# Mutating a minibinder against an addiction module antitoxin

The target is an addiction module antitoxin from Alphaproteobacteria.

Target sequence: MNVNFTPQARDDLAAIRDWIAQDDERAAEKVVARVVQTAMMFGQFPLLGRAGVVEGTREFSVVGLPYLIVYRIESDIEVDVLTIIHTRRMYPAE

Starting binder sequence: SLKAQILGIILQQIPDMIEAGSIYDLGEFEDRLLETVKDSPAMQAAVRKRIREVRAELRRKAQ

The two are predicted to dock like this:
Amino acid sequence: MNVNFTPQARDDLAAIRDWIAQDDERAAEKVVARVVQTAMMFGQFPLLGRAGVVEGTREFSVVGLPYLIVYRIESDIEVDVLTIIHTRRMYPAE
Amino acid sequence: SLKAQILGIILQQIPDMIEAGSIYDLGEFEDRLLETVKDSPAMQAAVRKRIREVRAELRRKAQ
């Protein structure tokens, strides 16, 4: 399937990049790359994420990072990444 | 293949996904993976093998 980032998801990625880049531009690039790489897996494994809080969506927590990818299977050929949310960690679980 | 490469990454990450709360029903997750690779006996075998390994690890930690 094709993985499409909506305007909202692209804005979310830019905000994440900009926030991290204030302190470490290399880290910002690595985090954005990890999120994009994770989302691209949905093209081959669209059911990888769990059923989301919003009906019709799916959610996947990026391993090792505090980001939740919210996406939707739009058709038999397209997955749309809808938003990327900074997750609230449960201490001390990380 | 691309699908096989991505599957390998997913299978490696299962313990971390459980710890992060992304998987709360390992059997249901296994079923989702098996459906996706239903046309490849080799990938099905890899999924089943990895899930058995993860279950065994979880049982040992529970003992």

All structures here are computed, and each reported effect reflects how a structure prediction model rates the interface, not a measurement.

## Helix 1 and the loop after it

The first mutant changes binder Leu7 to Thr and is a poorer predicted binder than the starting sequence, which remains the working design. Leu7, in helix 1, rests against target Phe45. With threonine there, the binder cannot be placed with confidence. A short, polar side chain probably covers the aromatic ring less well than leucine.

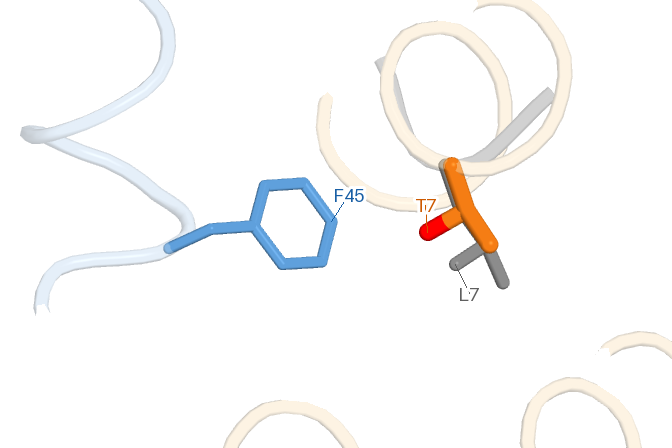
Binder Leu7 to Thr beside target Phe45, with the old side chain in gray, the new one in orange and the target in blue. Only one of the repeated predictions is pictured each time, with dashes for its possible hydrogen bonds; the description keeps to bonds found in a majority of the models.

Mutating Tyr24 to Arg in the binder's loop leaves the prediction about level. Tyrosine only grazes target Arg50, and arginine puts a second positive charge near it. Any repulsion seems to cost little, perhaps because both side chains can move. Tyr24 stays.

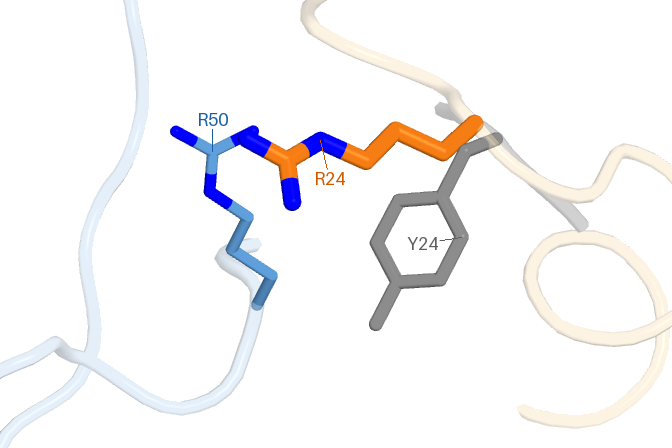
Binder Tyr24 to Arg, shown with target Arg50.

## Helix 2 near target Leu47

With binder Arg32 changed to Asn, the mutant comes out ahead in the prediction and becomes the working design. The arginine, in helix 2, lies against target Leu47 and hydrogen bonds to the backbone of target Leu47 and Leu48, but it also sits close to the positive charge of target Arg58. Asparagine gives up those bonds and keeps the Leu47 contact. A compact, neutral residue may relieve enough repulsion or crowding to outweigh the lost bonds.

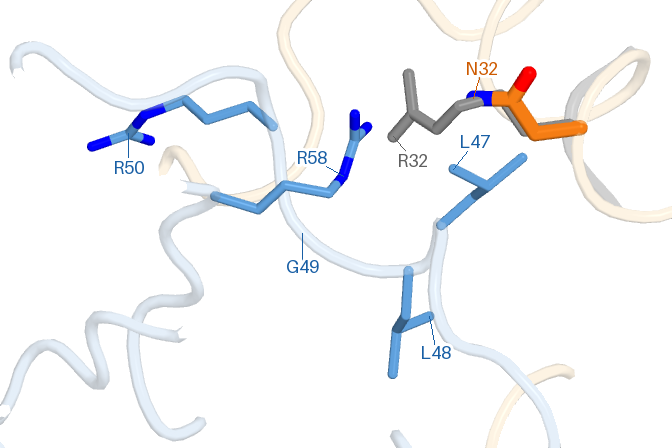
Binder Arg32 to Asn among target Leu47, Leu48, Gly49, Arg50 and Arg58.

## Along helix 1

Binder Ile6 to Ala has a negative predicted effect and is not kept. Isoleucine spans target Met41, Gln44 and Phe45. Alanine still meets Gln44 and Phe45 but no longer reaches Met41, which suggests that this position needs enough bulk to touch the methionine.

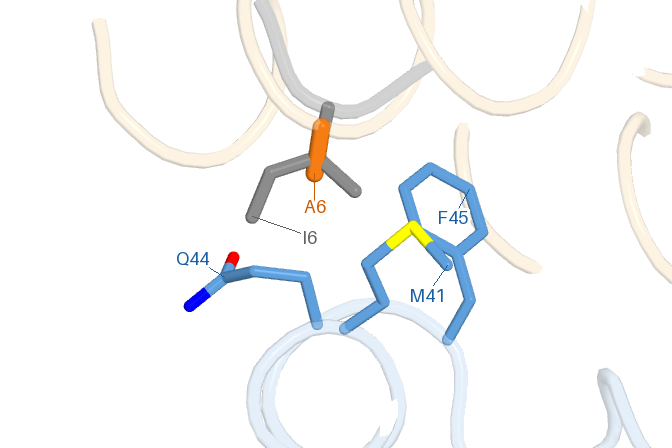
Binder Ile6 to Ala facing target Met41, Gln44 and Phe45.

Changing binder Leu2 to Gln makes little difference to the prediction, so leucine remains. At the start of helix 1, Leu2 only brushes target Gln44 in the working design, and glutamine finds no lasting partner. Elsewhere, binder Met17 picks up a contact with target Leu48, with no evident benefit. Position 2 appears peripheral.

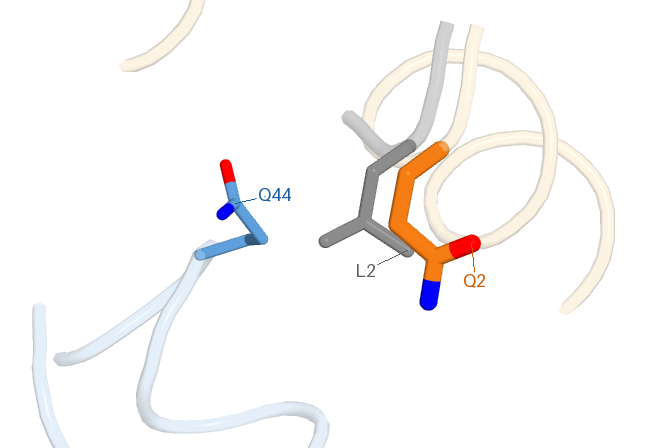
Binder Leu2 to Gln next to target Gln44.

The mutant taking binder Gln13 to Val is a far poorer predicted binder and is dropped. Gln13 makes only glancing contact with target Met41 and Val63, yet with valine the model finds no reliable arrangement of the complex. Such light contacts do not explain so large a loss. One possibility is that valine, which branches at its beta carbon and favors helices less than glutamine does, disturbs helix 1.

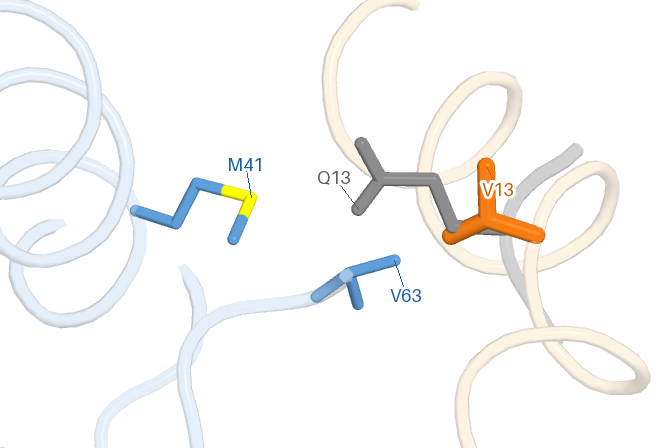
Binder Gln13 to Val, shown with target Met41 and Val63.

## Around target Phe45 and Phe60

The predicted effect of binder Thr36 to Ser is positive, and the mutation joins Asn32 in the working design. Both side chains touch target Phe45 from helix 2, but in the mutant, binder Asn32 also hydrogen bonds to the backbone of target Leu47. Serine lacks threonine's branching methyl group, and its removal may let the helix settle more comfortably against the target.

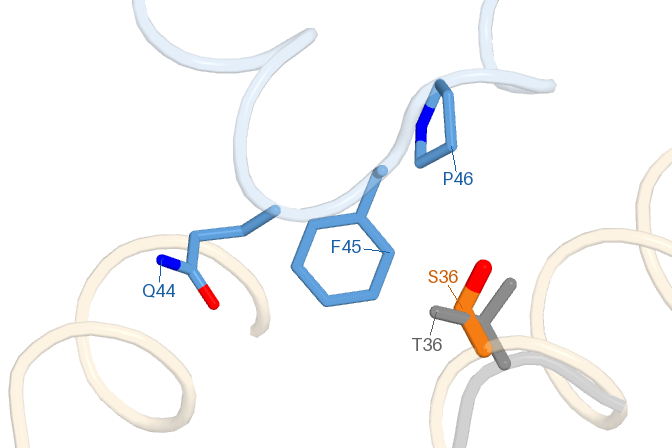
Binder Thr36 to Ser near target Gln44, Phe45 and Pro46.

In the binder's loop, Ser22 to Asp comes out about even in the prediction and is not adopted. Serine contacts target Phe60 and hydrogen bonds to the backbone of target Ser61. Aspartate forms a salt bridge with target Arg50 and a hydrogen bond to Ser61, but the Phe60 contact goes, as does the bond from the backbone of binder Gly21 to Arg50. The gains and losses plausibly cancel.

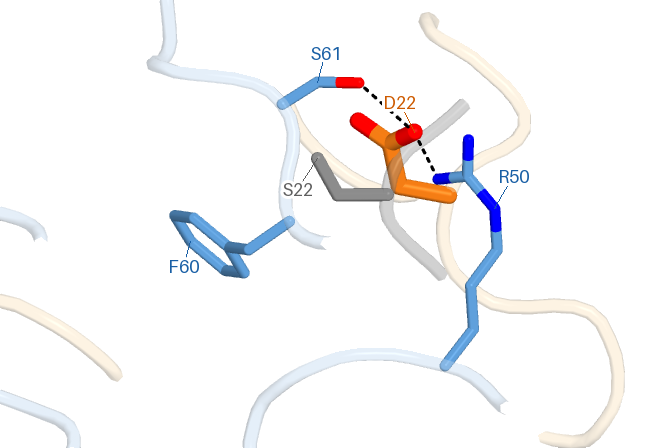
Binder Ser22 to Asp with target Arg50, Phe60 and Ser61.

Shortening binder Ile10 to Val puts the mutant behind in the prediction. From the middle of helix 1, isoleucine reaches target Met41, Phe45 and Leu48, whereas valine retains only Leu48. Losing a single carbon apparently leaves this hydrophobic patch underfilled, and the working design keeps Ile10.

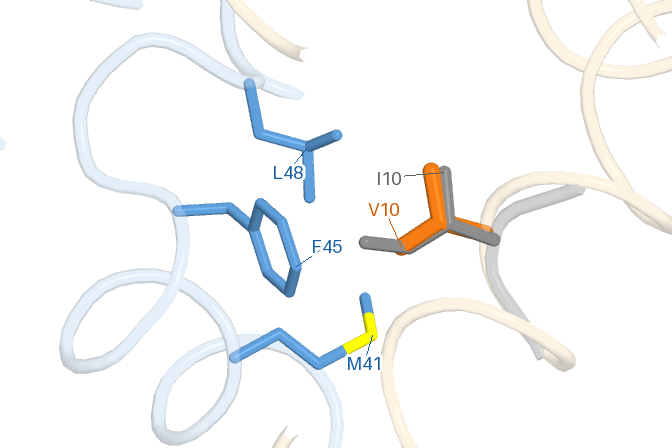
Binder Ile10 to Val against target Met41, Phe45 and Leu48.

Enlarging binder Met17 to Trp gives a poorer predicted binder, so methionine stays. Met17, late in helix 1, leans on target Phe60. Tryptophan keeps that contact and adds target Met41, Leu48 and Val63, so the contacts alone do not account for the result. The rigid ring system may fit less easily here than a flexible methionine.

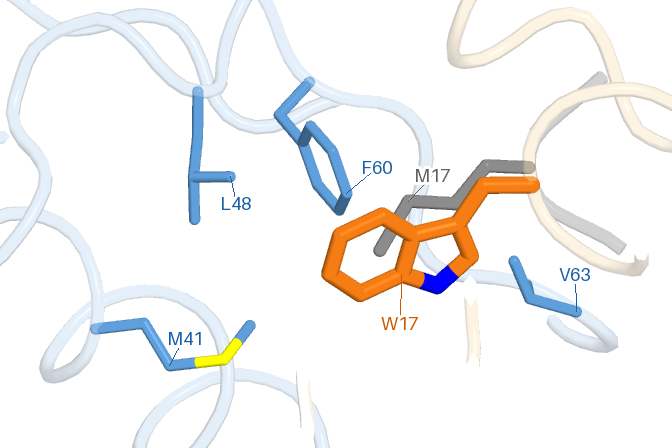
Binder Met17 to Trp amid target Met41, Leu48, Phe60 and Val63.

Back in helix 2, binder Ser36 to Gln is neutral in the prediction, and serine is retained. Glutamine preserves the contact with target Phe45, reaches target Leu47 and hydrogen bonds to its backbone. Meanwhile, binder Asn32 loses its own bond to that backbone, and binder Ile10 loses touch with target Met41. Since glutamine does about as well as serine, threonine's drawback seems more likely to be its beta branch than its size.

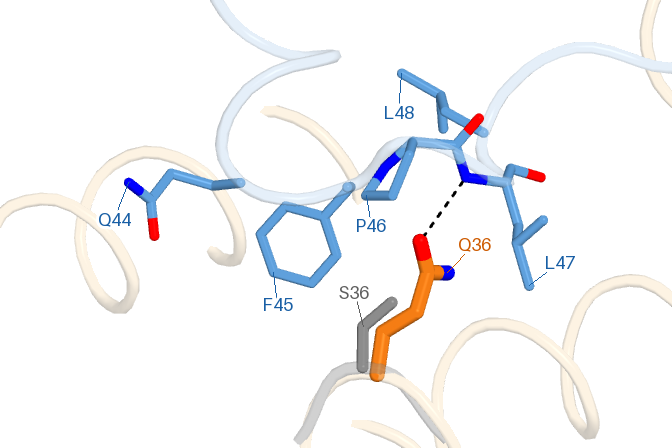
Binder Ser36 to Gln alongside the target stretch from Gln44 to Leu48.

Binder Ser22 to Asn yields a far better predicted binder and is carried forward with Asn32 and Ser36. Like serine, asparagine touches target Phe60 and bonds to the backbone of target Ser61. It also nestles against Ser61 and hydrogen bonds to target Arg50. Elsewhere, binder Met17 gains contact with target Leu48, while binder Asn32 loses its bond to the target Leu47 backbone. The likely advantage over aspartate is that the neutral amide engages Arg50 without sacrificing the Phe60 contact or the bond from binder Gly21.

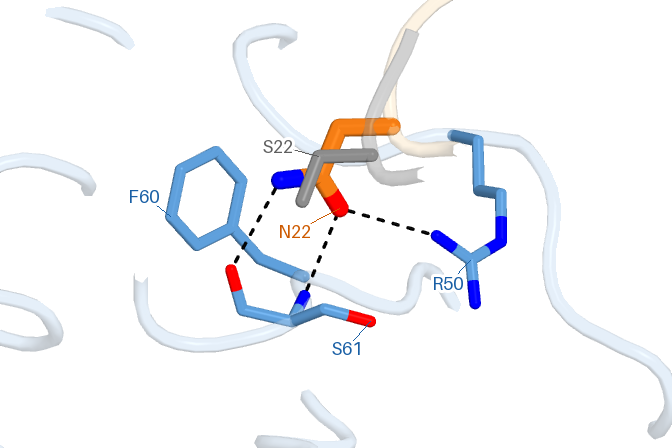
Binder Ser22 to Asn beside target Arg50, Phe60 and Ser61.

## The start of helix 1, and helix 3

Replacing binder Lys3 with Leu has a large negative predicted effect, and lysine is kept. Both residues lie against target Gln44 and Phase45's neighbouring surface in the same way, so the contacts leave the loss unexplained. Lysine offers a long hydrocarbon stem with a charged tip that can remain in water, a combination that leucine cannot supply.

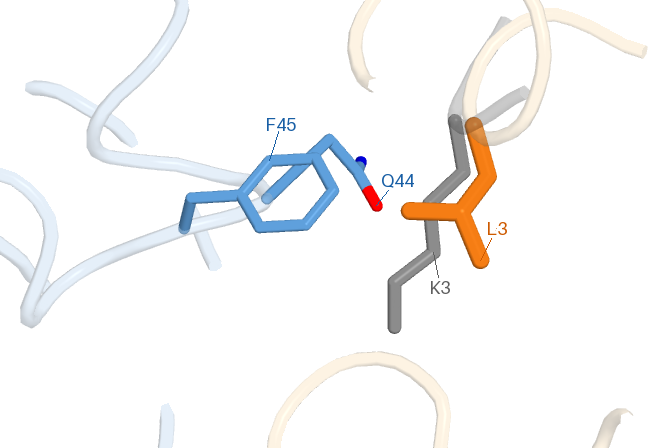
Binder Lys3 to Leu facing target Gln44 and Phe45.

In helix 3, binder Lys49 to Arg leaves the prediction essentially unchanged. Neither side chain makes a persistent contact with the target, and the positive charge is conserved, which probably explains the indifference. The working design keeps Lys49.

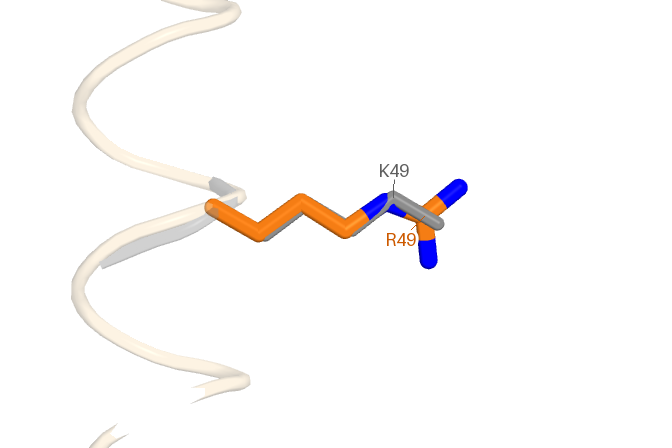
Binder Lys49 to Arg, with no target residue near enough to be drawn.

The mutant changing binder Lys3 to Asn comes out far behind in the prediction and is set aside. Where lysine sits against target Gln44 and Phe45, the shorter asparagine only skims them. Leucine keeps those contacts and also fares much worse, so lost contact is unlikely to be the whole reason. Lysine's length, its charge or both may matter.

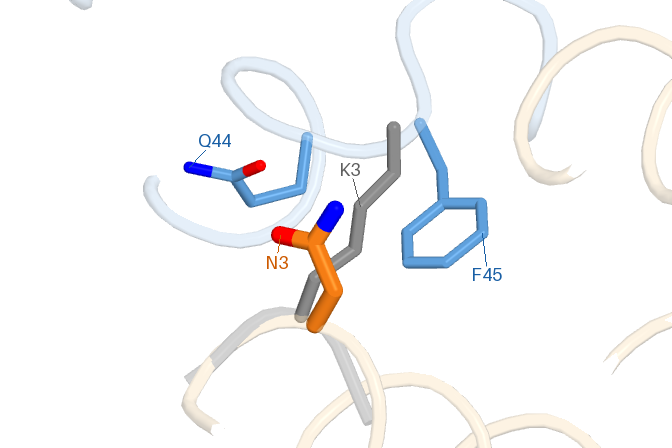
Binder Lys3 to Asn, shown with target Gln44 and Phe45.

Binder Ile6 to Thr is about as good a predicted binder as the working design, which stays as it is. Threonine lets go of target Gln44 but still touches target Met41 and Phe45. Alanine keeps Gln44, loses Met41 and falls behind, so the two mutants together suggest that reaching Met41 matters more, and that a hydroxyl group is tolerated here.

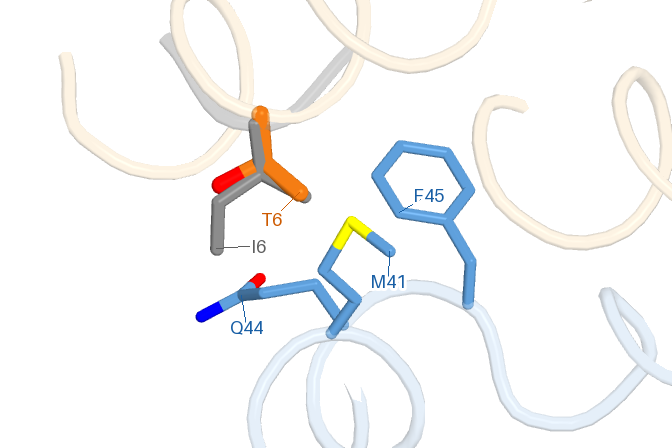
Binder Ile6 to Thr near target Met41, Gln44 and Phe45.

## Helix 2 near target Leu47 and Leu48

Mutating binder Asn32 to Phe produces a far poorer predicted binder, and asparagine remains. Asn32 touches only target Leu47, while phenylalanine spreads across target Phe45, Leu47 and Leu48, and binder Leu2 gains contact with target Gln44. The added contacts do not explain the decline. Phenylalanine is uncharged too, so removing arginine's charge is evidently not enough, and the position may prefer a small polar side chain.

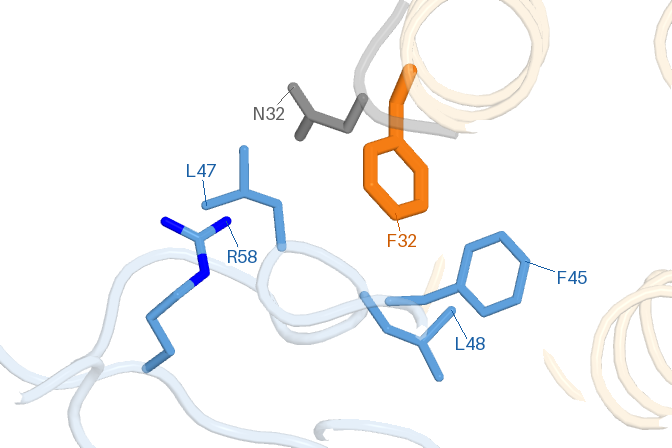
Binder Asn32 to Phe among target Phe45, Leu47, Leu48 and Arg58.

## The whole interface

The best design overall combines Ser22 to Asn, Arg32 to Asn and Thr36 to Ser. It is a far better predicted binder than the starting design, and its interface is modelled with confidence.

Final binder sequence: SLKAQILGIILQQIPDMIEAGNIYDLGEFEDNLLESVKDSPAMQAAVRKRIREVRAELRRKAQ

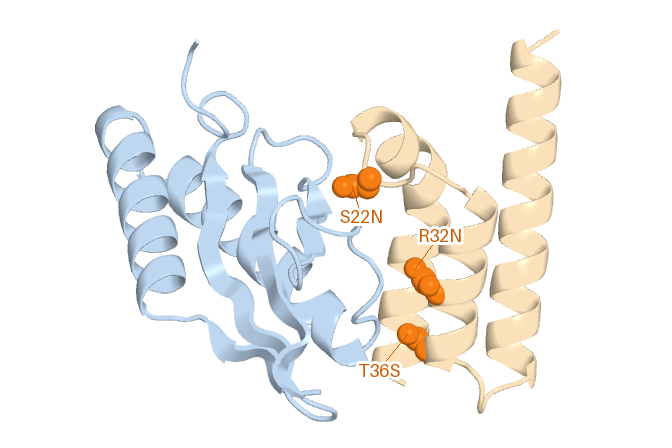
The final complex, with the target in pale blue, the binder in pale orange and the side chains that differ from the start as orange spheres.

The predictions favor a binder that covers the target's hydrophobic patch at Met41, Phe45 and Leu48. Binder Lys3, Ile6, Leu7, Ile10, Leu33, Ser36 and Val37 surround target Phe45, while binder Ile10, Met17 and Phe29 meet target Leu48. In helix 1, the favored choices are full-sized aliphatic side chains at 7 and 10, a residue at 6 that reaches target Met41, and the original Lys3, Gln13 and Met17.

Beside that patch, the predictions favor compact, neutral, polar residues. Binder Asn22 links the loop to target Arg50, Phe60 and Ser61, binder Asn32 suits the site by target Leu47, and binder position 36 does better with serine than threonine, with glutamine about equal to serine. They argue against trimming the hydrophobic core of the interface, placing arginine at binder position 32 near target Arg58, and putting large aromatic rings at binder positions 17 or 32, even when those rings touch more of the target.